Engineer: What is the target?

Analyst: RaiA, a bacterial ribosome-associated translation inhibitor. The site is mainly a face of beta strands, plus nearby loops.

Engineer: The target sequence is: MTMEANVLIHWKGLRNDEDVQIHLSDRCREIAEEFPETQLYELSIEASHRKIQCHGHVNGKQTRVAAHAQDLPTARQAADLVLDKLHRELRREHDKRIFSRRRRAQRDPSKRILQ

The starting design, a 94-residue minibinder, is: SLEEQRSFLRKRVRAYLRAAANSGVSFEGFEEALAYAFSSQPFKSEEARREFVSRFLEAAKRAAESDIVSEEEFQRVFQETFEELWELFKRLTA

Computed backbone of the complex, before any changes:
């Protein structure tokens, strides 16, 4: 059975926009397919004085990234920017783990001796 | 409203427990996300909010330590946990 990532979207101070919610959920699930170790995506979208801010969190095994965006004119713009930032951070963390494993393998004397 | 608060909590208990039970998670990340999410709720005090988040986090850790192997078992653990946290939430909020 394929496990789907859990997506939570919270709307504070503005109406829930169903089309935007579907769009954001689909984007989160697309990112989760690229990073299967991620388990939970949470977006909090808040309006204050005609401006929108969004906070996003992604959690999973050995994965913790967060991002925010503020002073945007729409919920979609704020949340999309947050998802772009989260996606970049997930890719950066993934790349760091690959580099760290490669450098550790190169520094391991036992592995060097075998070559 | 009370129903909205109950729904808000139910969604989060289900999602956080599911994530915790499936693969292990960063509980520091959970704590950060929960603290932010529940900052929007009408807790009696900052101390009450911190207590609730701490108790929620403890429940997620128990779910991660439980050897949950089926959806049926998950649903039972989820429901029991939700009822416990809902009663606590009501006591700690106005």
């Amino acid at each position: 059975m394929t496990m789907e990532a859990n997506v939570l979207i919270h709307w504070k101070g503005l109406r829930n926009d169903e089309d935007v919610q579907i769009h954001l959920s689909d984007r989160c699930r697309e990112i989760a397919e690229e990073f299967p170790e991620t388990q939970l995506y949470e977006l909090s979208i808040e309006a204050s004085h005609r401006k929108i801010q969004c906070h996003g969190h992604v959690n999973g095994k050995q994965t913790r990234v967060a991002a925010h965006a503020q002073d945007l004119p729409t919920a979609r713009q704020a949340a999309d920017l947050v998802l772009d930032k989260l996606h970049r951070e997930l890719r950066r963390e993934h790349d760091k783990r690959i580099f760290s494993r490669r450098r550790r393998a190169q520094r391991d004397p036992s592995k060097r001796i075998l070559q | 409203s009370l129903e909205e608060q109950r729904s808000f909590l139910r969604k989060r208990v289900r999602a956080y427990l599911r994530a915790a039970a499936n693969s292990g998670v960063s509980f520091e990340g959970f704590e950060e996300a929960l603290a932010y999410a529940f900052s929007s709720q009408p807790f009696k005090s900052e101390e009450a909010r911190r207590e609730f988040v701490s108790r929620f986090l403890e429940a997620a850790k128990r779910a991660a330590e439980s050897d949950i192997v089926s959806e049926e078992e998950f649903q039972r653990v989820f429901q029991e946990t939700f009822e416990e946290l809902w009663e606590l939430f009501k006591r700690l909020t106005a």

How does it sit?

Analyst: Its first two helices and their connecting loop lie against the strands. All structures and binding effects here are computed estimates that only experiments could confirm. Each trial is compared with the template, the best design so far.

Engineer: I only want replacements that improve binding. Does Tyr36Lys qualify?

Analyst: It doesn't; predicted binding drops sharply. Tyr36, in the second helix, lies against target Ser44, His55 and His57 and hydrogen-bonds to His55. With lysine, no reliable complex emerges. A flexible, charged chain probably cannot replace the ring's broad surface.

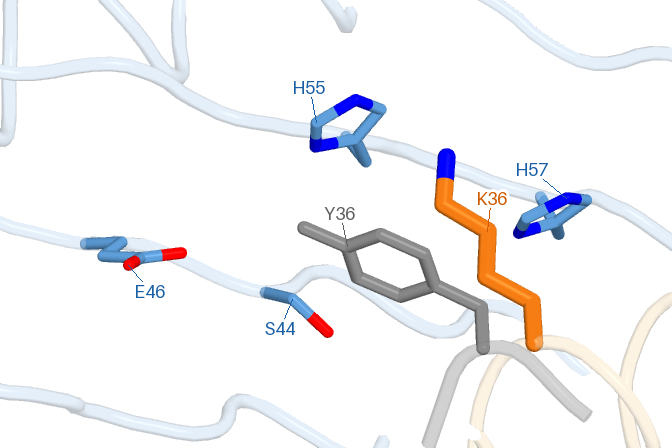
Tyr36Lys near target Ser44, Glu46, His55 and His57, with the old side chain gray, the new one orange and target residues blue. Only one of the repeated predictions is pictured each time, with dashes for its possible hydrogen bonds; the description keeps to bonds found in a majority of the models.

Engineer: True or false: Phe30Leu would boost affinity.

Analyst: False; predicted affinity goes down. Phe30, in the second helix, rests on target Asn59. Leucine keeps that contact and adds target His57, while hydrogen bonds appear elsewhere, so the contacts don't explain the loss.

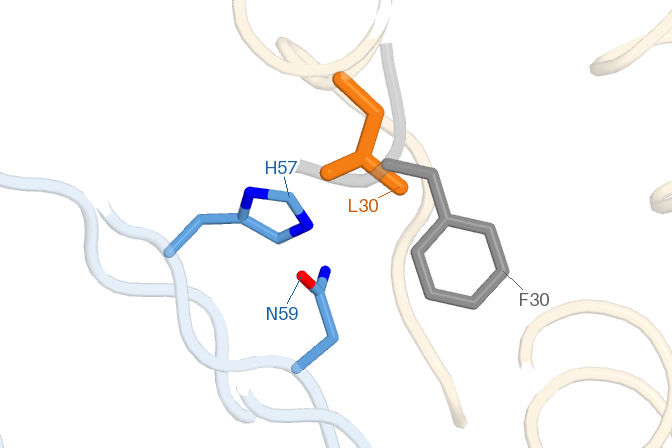
Phe30Leu beside target His57 and Asn59, with the old binder overlaid on the new pose.

Engineer: Ala15Ser would impair recognition of the target. True?

Analyst: True, and severely: the prediction yields no dependable binding pose. Ala15, in the first helix, nestles against target Asn6 and Leu8. A hydroxyl may be costly to bury against leucine, and serine also favors helices less.

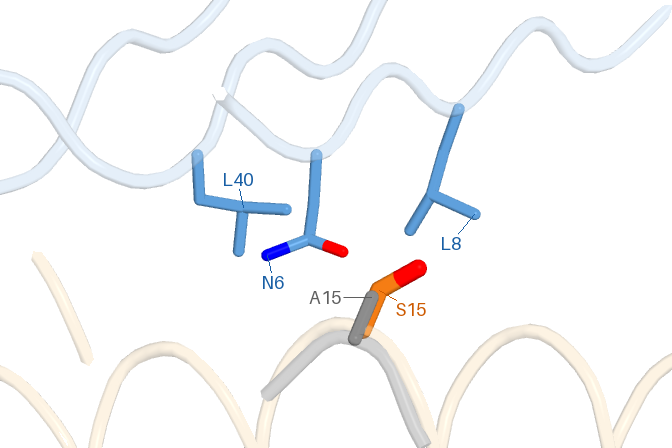
Ala15Ser overlaid on the earlier pose, near target Asn6, Leu8 and Leu40.

Engineer: What would you expect Gly24Thr/Glu28Val to do to binding?

Analyst: Probably weaken it greatly; the modelled placement becomes uncertain. In the template's loop, Gly24 only grazes target Gly60 and Lys61, and Glu28 grazes target Arg64. Branched side chains might restrict the loop's shape, but neither replacement can be blamed individually.

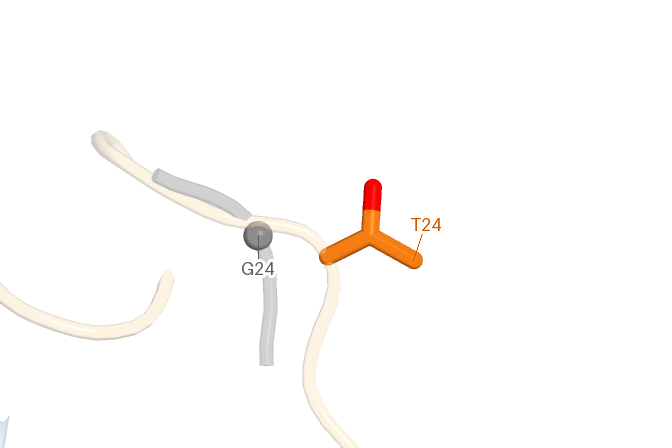
Gly24Thr, with no target residue close enough to be drawn.

Engineer: Is binding gained or reduced with Phe30Trp?

Analyst: Greatly reduced, by the prediction. Where phenylalanine sits against target Asn59, tryptophan gives no credible arrangement. Its double ring may be too bulky there.

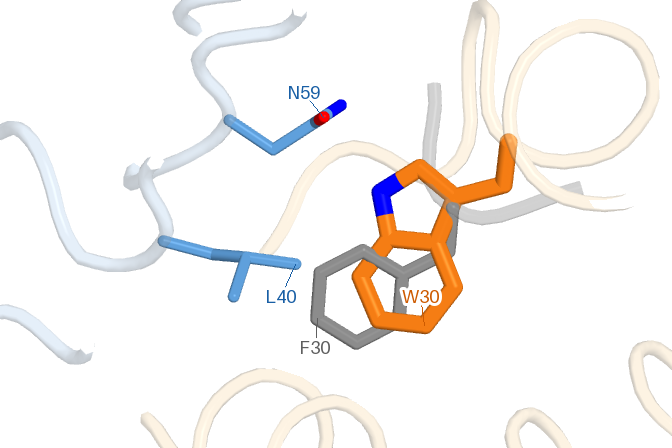
Phe30Trp near target Leu40 and Asn59.

Engineer: Does Arg12Ser/Phe30Met qualify as an improvement?

Analyst: It qualifies; predicted binding goes up, making this the template. In the first helix, Arg12 gives up its packing on target Leu8 and salt bridge to Glu42, and serine just brushes target Leu8 and His10. Met30 adds target His57 to the Asn59 contact. Binder Tyr16 also settles against target Glu42, and binder Val25 against target Gln39. Either replacement could be responsible, but the salt bridge appears dispensable.

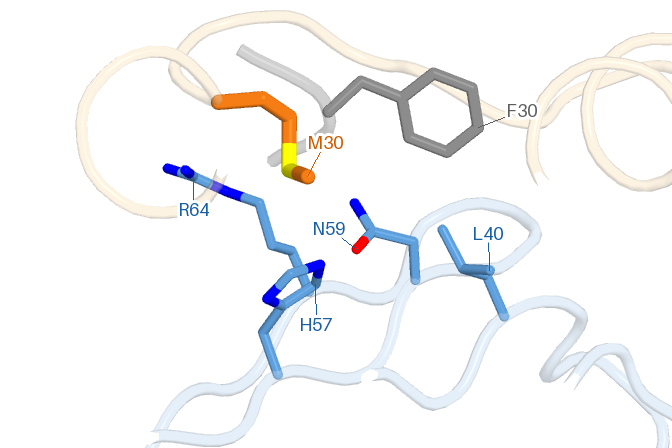
Phe30Met among target Leu40, His57, Asn59 and Arg64.

Engineer: True or false: Phe8Tyr/Ser12Tyr would raise affinity.

Analyst: False; computed affinity falls. Phe8, in the first helix, trades packing on target His10 for a hydrogen bond to it. Tyr12 presses against target Leu8, which serine hardly reaches. Those contacts alone don't account for the decline.

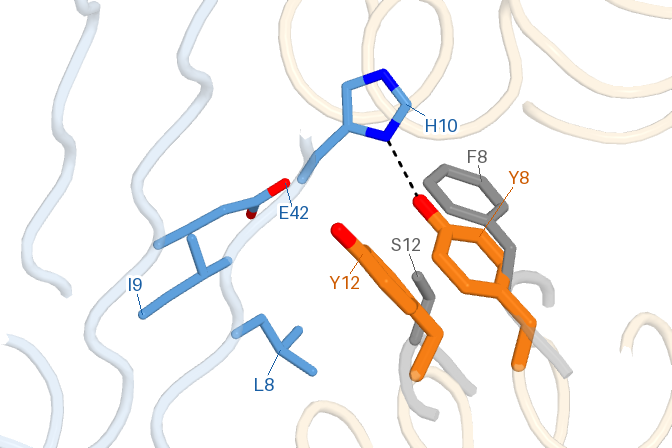
Phe8Tyr/Ser12Tyr with target Leu8, Ile9, His10 and Glu42.

Engineer: Phe8Tyr alone would impair recognition. True?

Analyst: Not true; predicted recognition improves, and this becomes the template. Tyr8 keeps the ring against target His10 and adds a hydrogen bond, a natural pairing of hydroxyl and imidazole. Binder Phe27 gains contacts with target Leu40 and Asn59, while Met30 shifts from target Asn59 to Arg64. This implicates Tyr12 in the previous loss, perhaps because it crowds Tyr8.

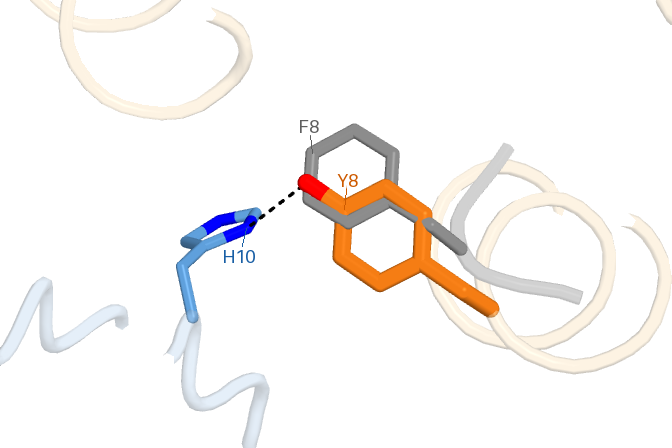
Phe8Tyr beside target His10.

Engineer: What should Met30Asn do to binding strength, if anything?

Analyst: Probably strengthen it, so it is carried into the template. Methionine only leans on target His57 and Arg64. Asparagine still touches His57 and hydrogen-bonds to target His57, Asn59 and Arg64. A compact amide that both donates and accepts hydrogen bonds seems well matched to this polar patch. The binder's backbone bonding to target Arg64 also moves from Ser26 and Glu28 to Gly29.

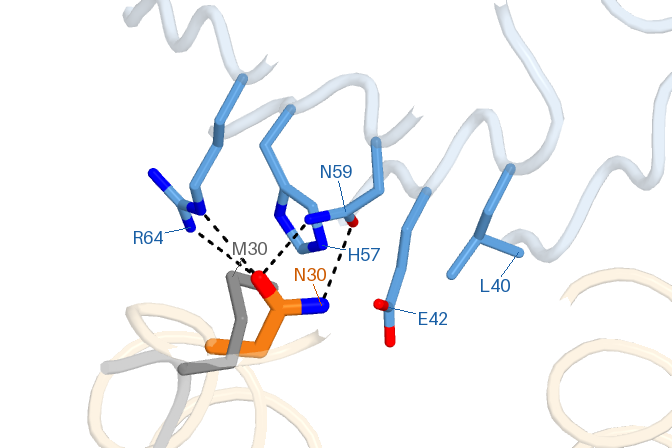
Met30Asn among target Leu40, Glu42, His57, Asn59 and Arg64.

Engineer: Is binding gained or reduced with Lys11Ile?

Analyst: Neither; it is predicted to stay about the same, and the template stands. Both side chains only skim target Leu8 from the first helix, so the added hydrophobicity apparently finds little to cover.

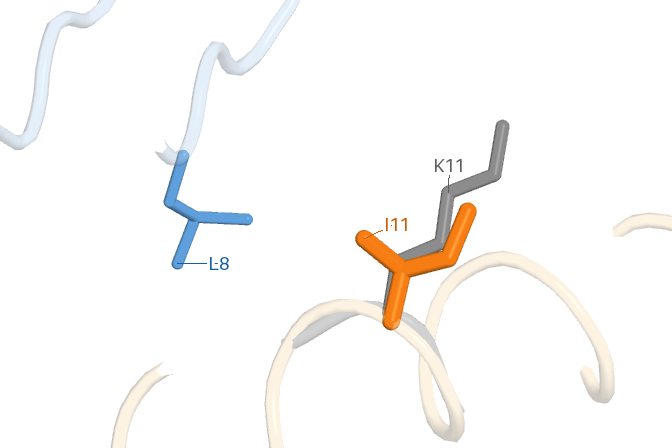
Lys11Ile near target Leu8.

Engineer: Does Leu34Arg/Tyr36Asn make the cut for better binding?

Analyst: It doesn't; predicted binding falls steeply, with no trustworthy pose. Leu34, in the second helix, is marginal to target His10 and Glu42. Tyr36 by now covers target Lys12, Ser44, Glu46 and His55, bonding to Glu46 and, through its backbone, Lys12. Losing that ring is a plausible cause, though the arginine could also disturb the binder's fold.

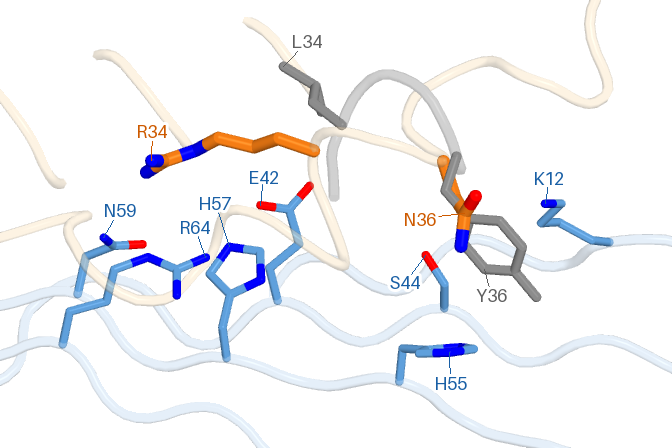
Leu34Arg/Tyr36Asn overlaid on the earlier pose, with target Lys12, Glu42, Ser44, His55 and His57.

Engineer: True or false: Ala15Met/Ala33Phe would boost affinity.

Analyst: False; modelled affinity goes down. Met15 extends from target Leu8 to Asn6 and Val7. In the second helix, Ala33 scarcely meets target His57 and Arg64, whereas phenylalanine spreads over target Glu42 to Ser44 and His55 to His57. But binder Asn30 loses its hydrogen bonds to target His57 and Arg64. The added bulk may displace bonds worth more than the new packing, though which replacement matters is unresolved.

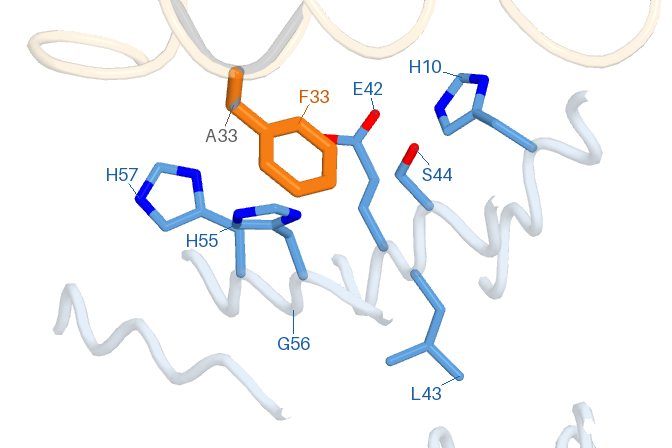
Ala33Phe with target Glu42, Leu43, Ser44, His55, Gly56 and His57.

Engineer: Asn30Phe would impair recognition. True?

Analyst: True; the predicted loss is large. Restoring the original ring removes the hydrogen bonds to target His57, Asn59 and Arg64, leaving only packing on Asn59. Binder Tyr8 also switches its hydrogen bond from target His10 to Glu42, suggesting the disturbance spreads across the interface.

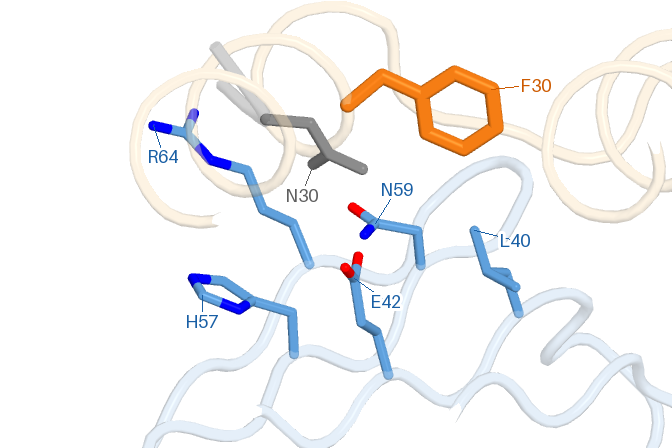
Asn30Phe among target Leu40, Glu42, His57, Asn59 and Arg64.

Engineer: What would you expect from Gly29Gln?

Analyst: Probably little change in binding, so the template keeps glycine. This loop position hydrogen-bonds to target Arg64 through its backbone, which glutamine preserves. Its extra side-chain contact with Arg64 brings no evident benefit.

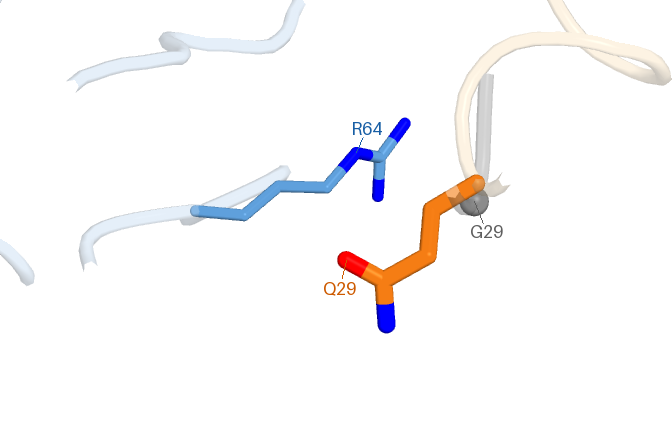
Gly29Gln beside target Arg64.

Engineer: Is binding gained or reduced with Arg18Gln?

Analyst: Neither; the prediction is essentially level, and arginine stays. Arg18, in the first helix, rests against target Asn6, which glutamine hardly reaches. That peripheral contact seems to contribute little.

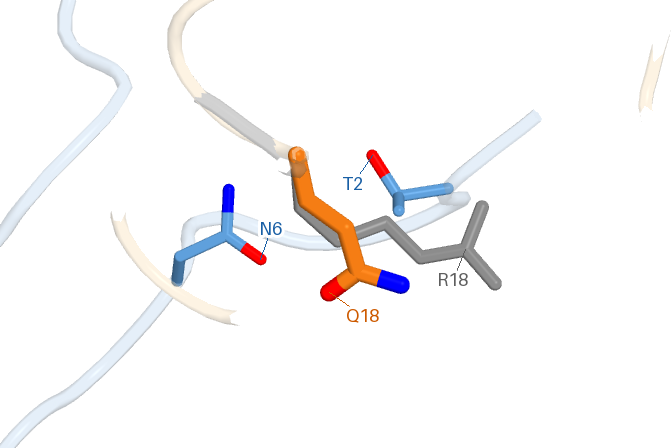
Arg18Gln near target Thr2 and Asn6.

Engineer: Does Tyr16Phe/Tyr36Phe qualify as a binding gain?

Analyst: It doesn't; predicted binding collapses, with no well-defined complex. Tyr16, in the first helix, covers target Leu8, Leu40 and Glu42 and hydrogen-bonds to Glu42, while Tyr36 bonds to target Glu46. Both rings remain, so at least one hydroxyl appears important, probably as a partner for glutamate.

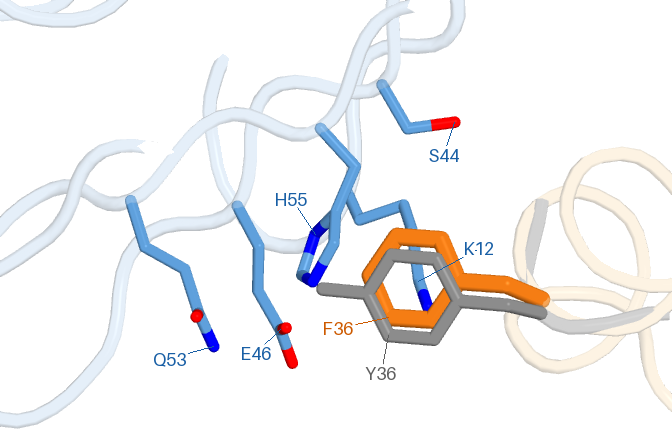
Tyr36Phe overlaid on the earlier pose, with target Lys12, Ser44, Glu46, Gln53 and His55.

Engineer: True or false: Phe27Trp would increase affinity.

Analyst: False; predicted affinity declines. Phe27, in the loop, spans target Leu40 and Asn59, but tryptophan keeps only Leu40. Binder Asn30 also loses its packing on target His57 and its bond to Arg64, so the larger ring may disturb that neighboring network.

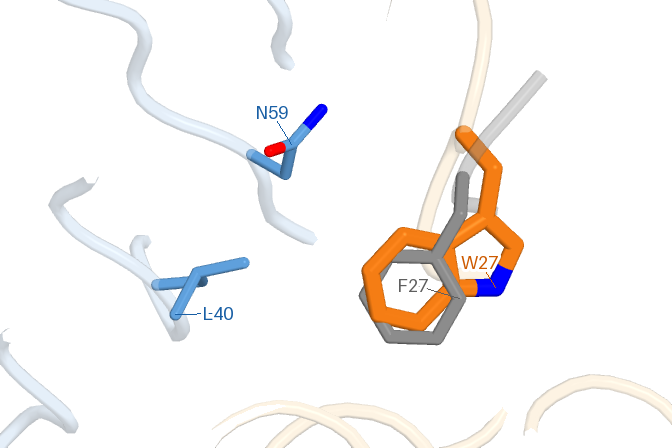
Phe27Trp beside target Leu40 and Asn59.

Engineer: Which design comes out best overall?

Analyst: The one carrying Phe8Tyr/Arg12Ser/Phe30Asn. It is predicted to bind far better than the starting design, with a confidently modelled interface.

Its sequence is: SLEEQRSYLRKSVRAYLRAAANSGVSFEGNEEALAYAFSSQPFKSEEARREFVSRFLEAAKRAAESDIVSEEEFQRVFQETFEELWELFKRLTA

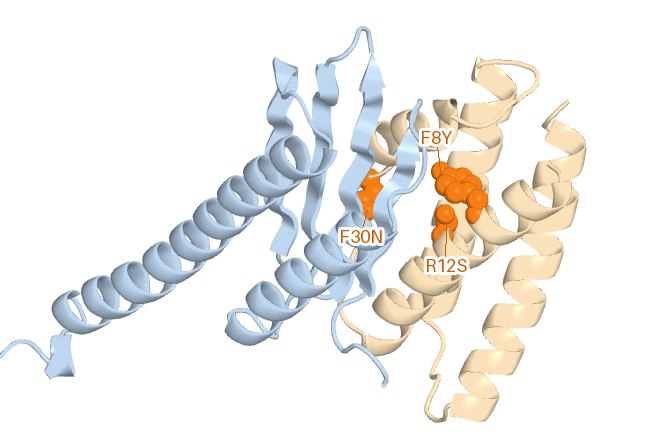
The final complex, with the target pale blue, the binder pale orange and side chains that differ from the start as orange spheres.

Engineer: So what does this target want from a binder?

Analyst: The predictions favor side chains that both pack and hydrogen-bond. On the binder, that means Tyr8 against target His10, Tyr16 across target Leu8, Leu40 and Glu42, and Tyr36 across target Lys12, Ser44, Glu46 and His55, although Tyr16 is never changed alone. Binder position 30 does best with a small amide linking target His57, Asn59 and Arg64. Binder Ala15 and Phe27 supply nonpolar contact with target Leu8 and Leu40, respectively.

They disfavor tyrosine at binder position 12, serine at 15, tryptophan at 27, aromatic rings at 30, lysine at 36 and removing both hydroxyls at 16 and 36. Enlarging 15 and 33 together, or branching the loop at 24 and 28 together, also fares badly. Binder positions 11, 18 and 29 tolerate the replacements tried, but gain nothing clear from them.